The binder, a nanobody, covers a patch of helices and loops on a response regulatory domain-containing protein, where nonpolar side chains lie among charged and polar ones.

Target: MVNAKIMIVEDSPTILRNITDLLQNEGYETITAIDGEEALEKAVRENPDLIVLDVILPKKNGFQVCRQLKTSPATQDIKILMMTSKSQDSDRFWGIKQGADDYMTKPYEDQELSENITKLLQ

Starting nanobody: QLQLVESGGGLVQAGGSMRLSCAASGFSDIIPMGWHRQAPGKQRELVAKIFSGDTKYDDSVKGRFTISRDNTKNTVYLQMNSLKVEDTAVYYCAAALLEGRRIADYWGQGTQVTVSS

Predicted starting complex, target first:
Amino acid sequence: MVNAKIMIVEDSPTILRNITDLLQNEGYETITAIDGEEALEKAVRENPDLIVLDVILPKKNGFQVCRQLKTSPATQDIKILMMTSKSQDSDRFWGIKQGADDYMTKPYEDQELSENITKLLQ
Amino acid sequence: QLQLVESGGGLVQAGGSMRLSCAASGFSDIIPMGWHRQAPGKQRELVAKIFSGDTKYDDSVKGRFTISRDNTKNTVYLQMNSLKVEDTAVYYCAAALLEGRRIADYWGQGTQVTVSS
Repeated sequence: MVNAKIMIVEDSPTILRNITDLLQNEGYETITAIDGEEALEKAVRENPDLIVLDVILPKKNGFQVCRQLKTSPATQDIKILMMTSKSQDSDRFWGIKQGADDYMTKPYEDQELSENITKLLQ
Repeated sequence: QLQLVESGGGLVQAGGSMRLSCAASGFSDIIPMGWHRQAPGKQRELVAKIFSGDTKYDDSVKGRFTISRDNTKNTVYLQMNSLKVEDTAVYYCAAALLEGRRIADYWGQGTQVTVSS
């Protein structure tokens, strides 16, 4: 559980670094991707245990990434925590429709992210 | 054409061992591959997979099954030890890769493994 491999998919360098540092300090192995196509490639090749997946991404958005990962037997077991801007219930609904395991809104506290990751990896 | 061909299934007594093989043709690269199984009346489930420098196992087979790869033959093996009746299933070899901009999944025809008490 603590030795889990987590991929962070985020096109903002600052946000990506902050999440990476947090998760590494908690003992997770981390992989990063800065767009949806890189996320798909690394998910297939590296098979992380969980993906922290931003919705707004270059090339292929987070909903598209989630749908493709959850419809492939090779990757459908990967847990997906969607991260989205603070918005309407419709964004949460669309994340669930694409098969996400849970979702969070921005802004968030480090503790909230850590707790959701721990819960999904159980 | 990418093709996966399983072999090695059959009948075995509980406590016994069996080794499955999956030959992949039509690939030039080493790709993520794995084994899934489908017991009667159940959904197909992951057994083991081998990917970039690592392996992953379903909890029900940890310590008993070992997945391995011969990259020179593009062949993946599943060594199954300490077999139990509940391991009875059709075992499918699977592979995944990006084609175009989508994940393409490939399956073998399946091989029956039957564990008798």

Every structure here, and every gain, loss or tie, is computed rather than measured. Numbering runs sequentially along each chain, not by an antibody scheme. Each round alters the working design, the best nanobody so far, and its changes are discarded unless noted.

## Round 1

In CDR2, Gly53 has no steady contact, while Lys56 hydrogen-bonds to target Asn47 and pairs with target Asp49. What does G53E+K56E do?

Prediction: Predicted affinity decreases, and no reliable pose emerges. Glutamate probably turns the attraction to Asp49 into repulsion.

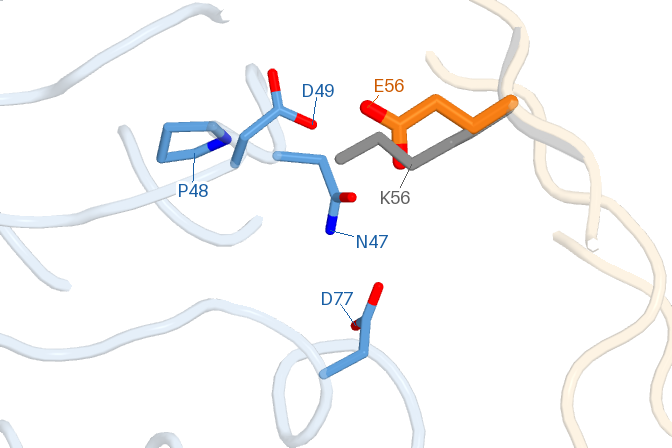
K56E overlaid on the earlier pose, with the old side chain gray, the new orange, and target residues including Asn47 and Asp49 blue. Throughout, dashed lines are the polar contacts of just the one model drawn; the description keeps to bonds found in a majority of the models.

## Round 2

CDR1's Ile31 lacks steady contacts. In CDR3, Arg101 salt-bridges target Glu37 and bonds through its backbone to target Lys60, while Arg102 grazes target Gln68. How does I31L+R101G+R102E fare?

Prediction: It comes out far ahead in the prediction and becomes the working design. Gly101 keeps the backbone bond, Glu102 rests against Gln68, and Leu31 stays unengaged. Removing two positive charges near Lys60 may outweigh the lost salt bridge.

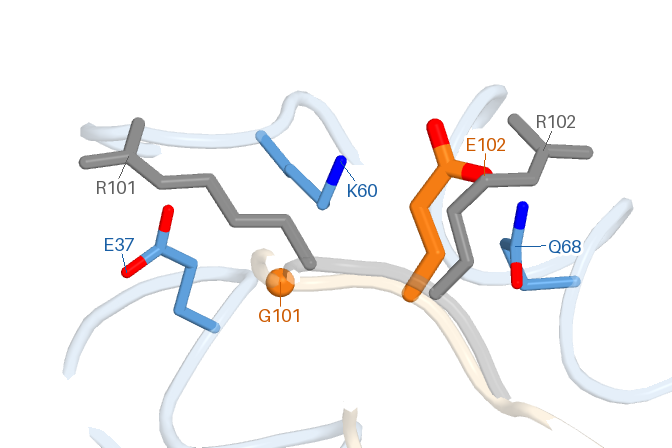
R101G+R102E beside target Glu37, Lys60 and Gln68.

## Round 3

CDR2's Phe51 lies against target Glu46 and Asn47. In CDR3, Leu97 brushes target Val44 and Glu102 meets target Gln68. What follows from F51L+L97T+E102T?

Prediction: A much weaker binder is expected. Leu51 shifts to target Arg45, Thr97 and Thr102 make little contact, and Gly101 loses its bond. Smaller side chains may cover this surface poorly.

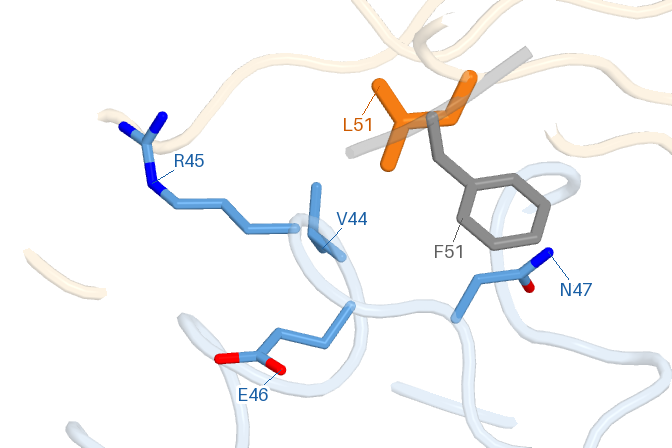
F51L with target Arg45, Glu46 and Asn47.

## Round 4

Phe51 covers target Glu46 and Asn47, Gly101 bonds to target Lys60, and Glu102 touches target Gln68. Where does F51Y+G101D+E102Y land?

Prediction: It falls far behind in the prediction, with no dependable pose to show which change is responsible.

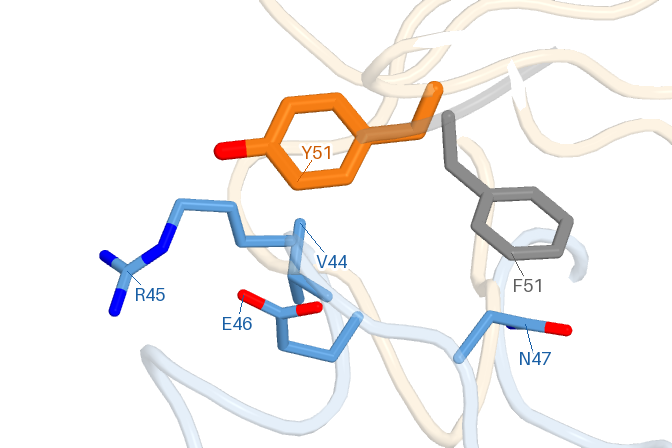
F51Y overlaid near target Glu46 and Asn47.

## Round 5

Glu102 touches target Gln68, and neighboring Ile103 nestles among target Leu40, Val44, Gln68, Leu69 and Ser72. What is the effect of E102D+I103H?

Prediction: The pair is computed to be highly unfavorable, and placement becomes uncertain. Polar histidine likely suits this largely nonpolar site poorly.

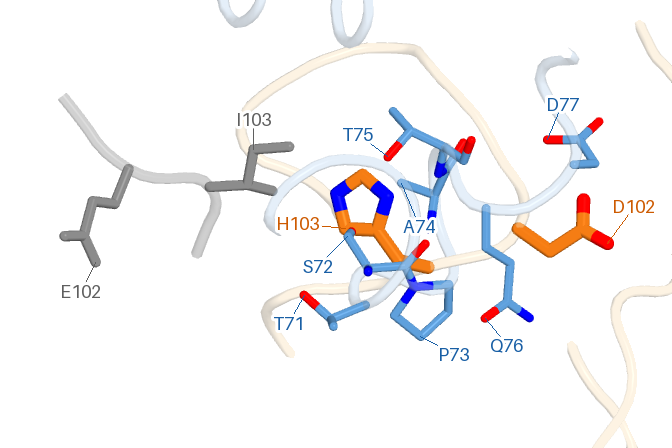
E102D+I103H overlaid near target Ser72, Pro73 and Ala74.

## Round 6

CDR1's Pro32 sits on target Val44, and CDR2's Ser52 skims target Arg45 and Glu46. How does P32K+S52R compare?

Prediction: Predicted affinity decreases sharply. Lys32 gains hydrogen bonds, but Arg52 approaches Arg45 and Phe51 leaves its usual partners. Repulsion between the arginines is a plausible cause.

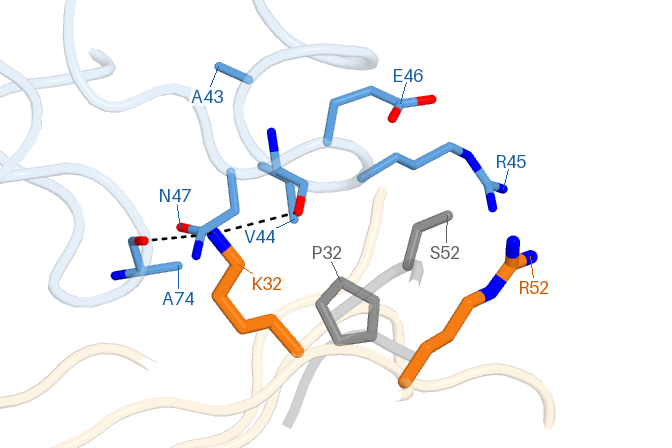
P32K+S52R with target Val44, Arg45, Asn47 and Ala74.

## Round 7

Pro32 contacts target Val44, and Phe51 target Glu46 and Asn47. What happens with P32T+F51R?

Prediction: The changes are predicted to impair binding severely. Thr32 still meets Val44. Arg51 bonds to the backbone of target Arg45 but brings like charges together, probably at a cost.

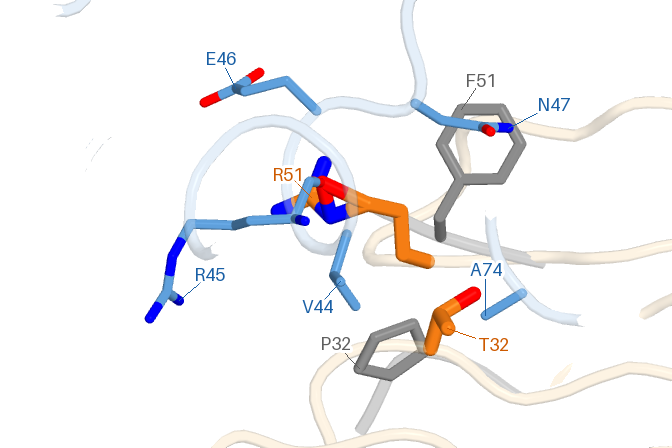
P32T+F51R beside target Val44, Arg45 and Glu46.

## Round 8

Pro32 and Phe51 have those same partners, and CDR3's Asp105 hydrogen-bonds to target Ser72. What about P32V+F51Y+D105N?

Prediction: This variant is expected to be a weaker binder. All three positions keep their partners, so the cost may lie elsewhere: Leu98 leaves target Leu40, and Gly101 releases target Lys60.

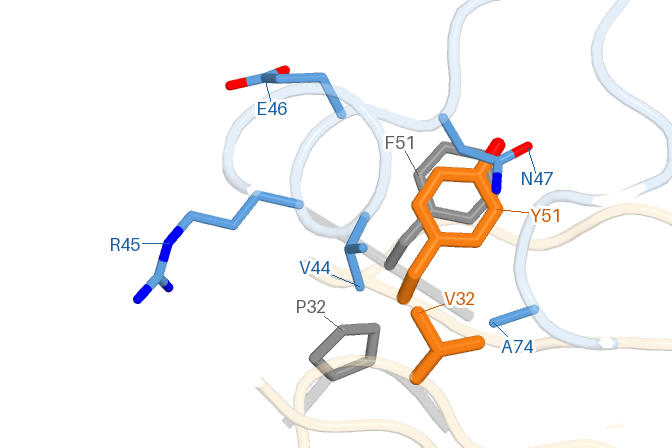
P32V+F51Y with target Val44, Glu46, Asn47 and Ala74.

## Round 9

Phe51 leans on target Glu46 and Asn47, while Gly101's backbone holds target Lys60. How does F51H+G101S perform?

Prediction: Predicted affinity decreases greatly, and no trustworthy pose results. A more polar ring or a less flexible loop could be responsible.

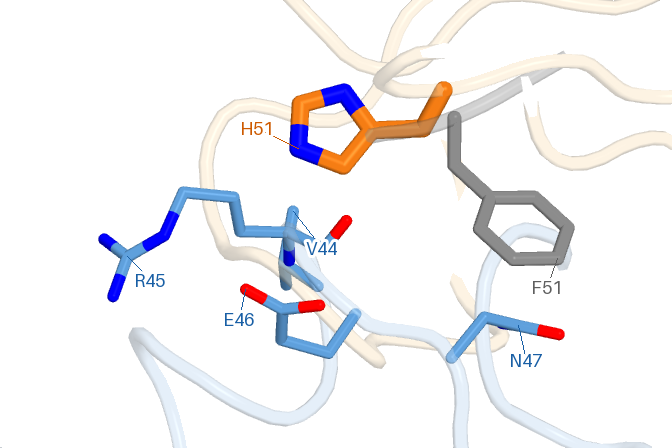
F51H overlaid beside target Glu46 and Asn47.

## Round 10

CDR2's Lys49 bonds to target Asn47 and Ala74 and salt-bridges target Asp77. Asp105 bonds to target Ser72. What does K49D+D105H bring?

Prediction: It is computed to be strongly unfavorable, with no settled pose. The new aspartate would plausibly repel Asp77.

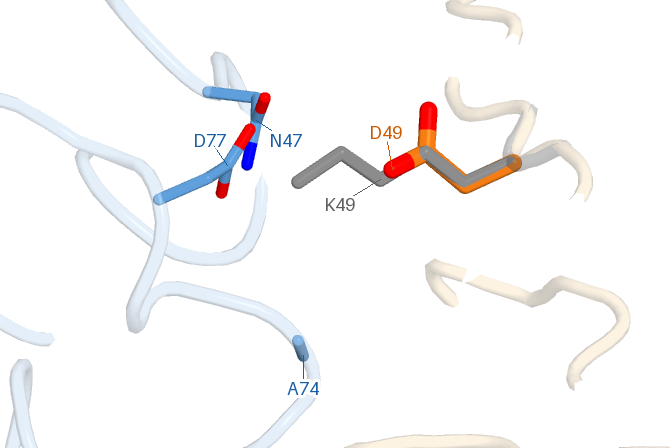
K49D overlaid near target Asn47, Ala74 and Asp77.

## Round 11

Ser52 only just reaches target Arg45 and Glu46, and Glu102 rests on target Gln68. How does S52T+E102N fare?

Prediction: Predicted affinity increases, and both changes carry forward. Thr52 hydrogen-bonds to the Arg45 backbone, and Asn102 to target Lys60 and Gln68. These bonds probably outweigh one lost between Lys56 and target Asn47.

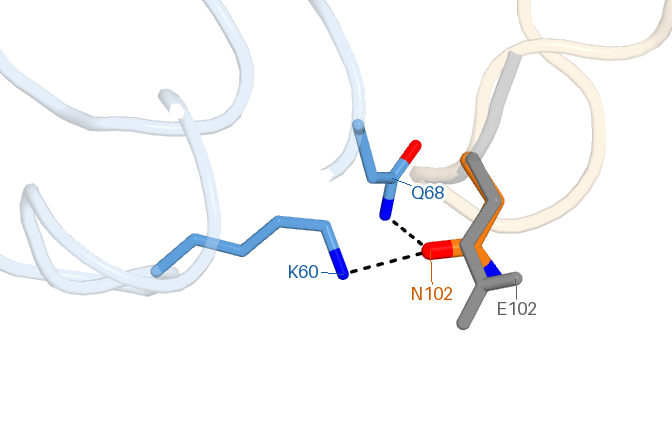
E102N with target Lys60 and Gln68.

## Round 12

Lys49 engages target Asn47, Ala74 and Asp77, while Gly101 and Asp105 bond to target Lys60 and Ser72, respectively. Where does K49P+G101E+D105Y stand?

Prediction: It comes out far behind in the prediction. The nanobody sits differently, with Pro49 disengaged and Tyr105 at target Phe93 and Trp94. Losing the polar anchors likely undoes the original arrangement.

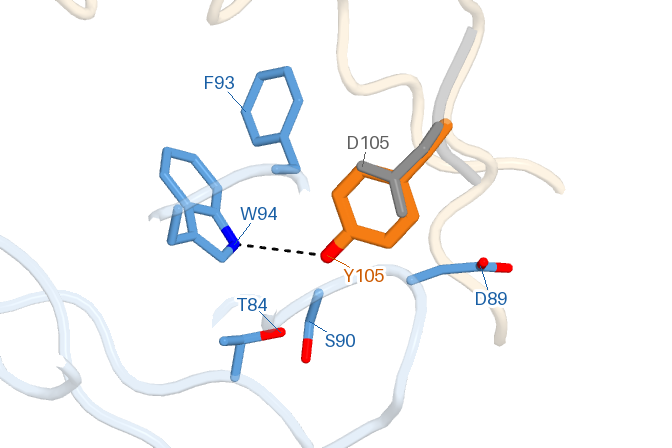
D105Y near target Phe93 and Trp94, with the old binder overlaid on the new pose.

## Round 13

The backbones of CDR1's Ile30 and CDR3's Gly101 bond to target Arg45 and Lys60, respectively. Ala96 grazes target Val44 and Ala74. What does I30R+A96D+G101A do?

Prediction: A far weaker binder is expected, and its placement is unclear. Aspartate beside nonpolar residues, or arginine near Arg45, may contribute.

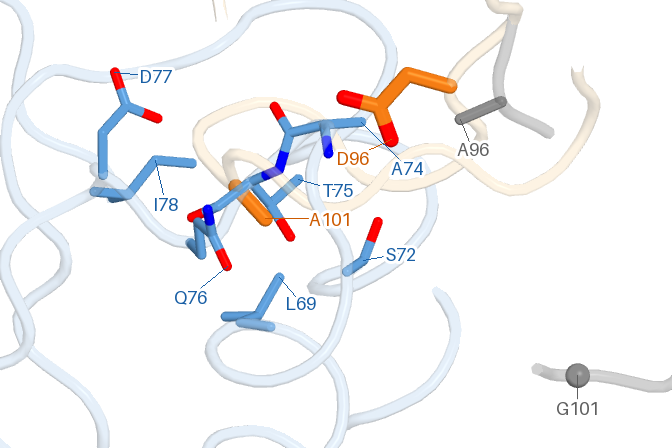
A96D+G101A overlaid with target Leu69, Ser72 and Ala74.

## Round 14

CDR2's Asp54 has no steady partner, and Gly101 bonds to target Lys60. What follows from D54M+G101Q?

Prediction: The pair is predicted to impair binding greatly, leaving no reliable pose. The loop may need glycine's small size or flexibility.

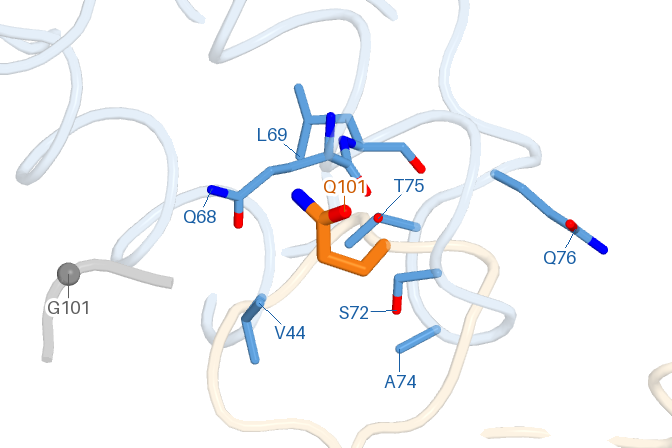
G101Q overlaid with target Gln68, Leu69 and Ser72.

## Round 15

Gly101 holds target Lys60, and Ile103 fits against target Leu40, Val44 and Leu69. How does G101N+I103S compare?

Prediction: Predicted affinity decreases steeply, and the pose is unresolved. Serine is probably too small and polar to replace isoleucine.

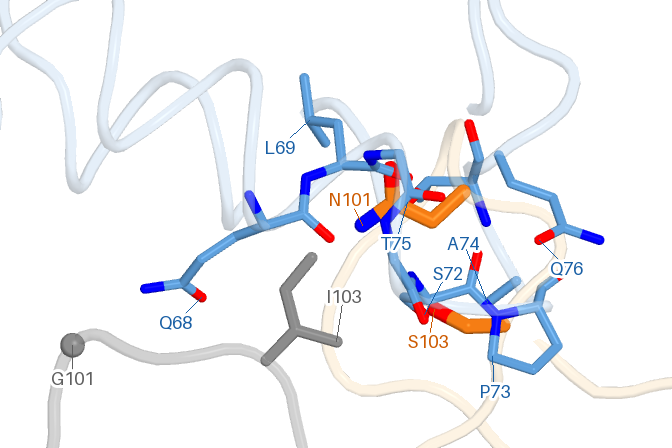
G101N+I103S overlaid near target Gln68, Leu69 and Ser72.

## Round 16

Pro32 now touches target Val44 and Arg45, and Thr52 bonds to the Arg45 backbone. What is the effect of P32W+T52S?

Prediction: The pair is predicted to improve binding and is kept. Trp32 lies against target Pro73 and Ala74 and hydrogen-bonds to target Asn47 and the Ala74 backbone. Ser52 rests on Arg45, and Leu31 reaches Val44 and Arg45. Broader packing may offset lost bonds, including Lys49's to target Ala74 and Asp77.

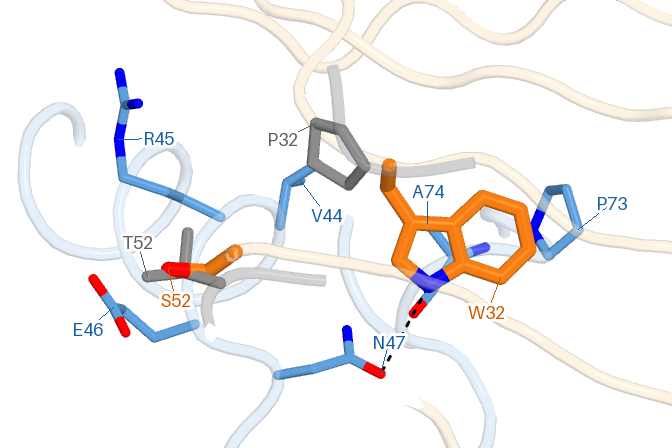
P32W+T52S with target Arg45, Asn47, Pro73 and Ala74.

## What the target favors

The best design overall carries I31L+P32W+R101G+R102N and is expected to be a much stronger binder than the start.

Its sequence: QLQLVESGGGLVQAGGSMRLSCAASGFSDILWMGWHRQAPGKQRELVAKIFSGDTKYDDSVKGRFTISRDNTKNTVYLQMNSLKVEDTAVYYCAAALLEGGNIADYWGQGTQVTVSS

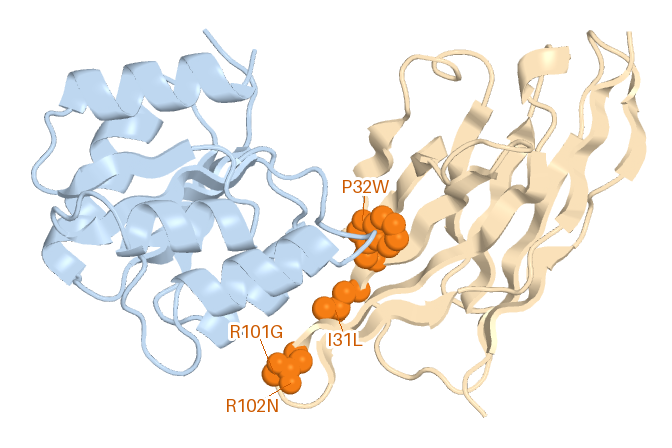
The final complex, target pale blue and binder pale orange, with side chains that differ from the start as orange spheres.

Because changes always come in groups, preferences at single positions are inferences. In CDR3, the predictions favor nonpolar Leu98 and Ile103 over target Leu40 and Val44, glycine at 101, and an asparagine at 102 that bonds to target Lys60 and Gln68. Position 105 appears to suit a small hydrogen-bonding partner for target Ser72.

In the other loops, they favor aromatic Trp32 and Phe51 around target Asn47, with Lys49 bonding to that residue, Lys56 pairing with target Asp49, and a small polar residue at 52. They argue against positive charge near target Arg45, acids in place of the two lysines, polar residues at 103, and replacing Phe51 or Gly101.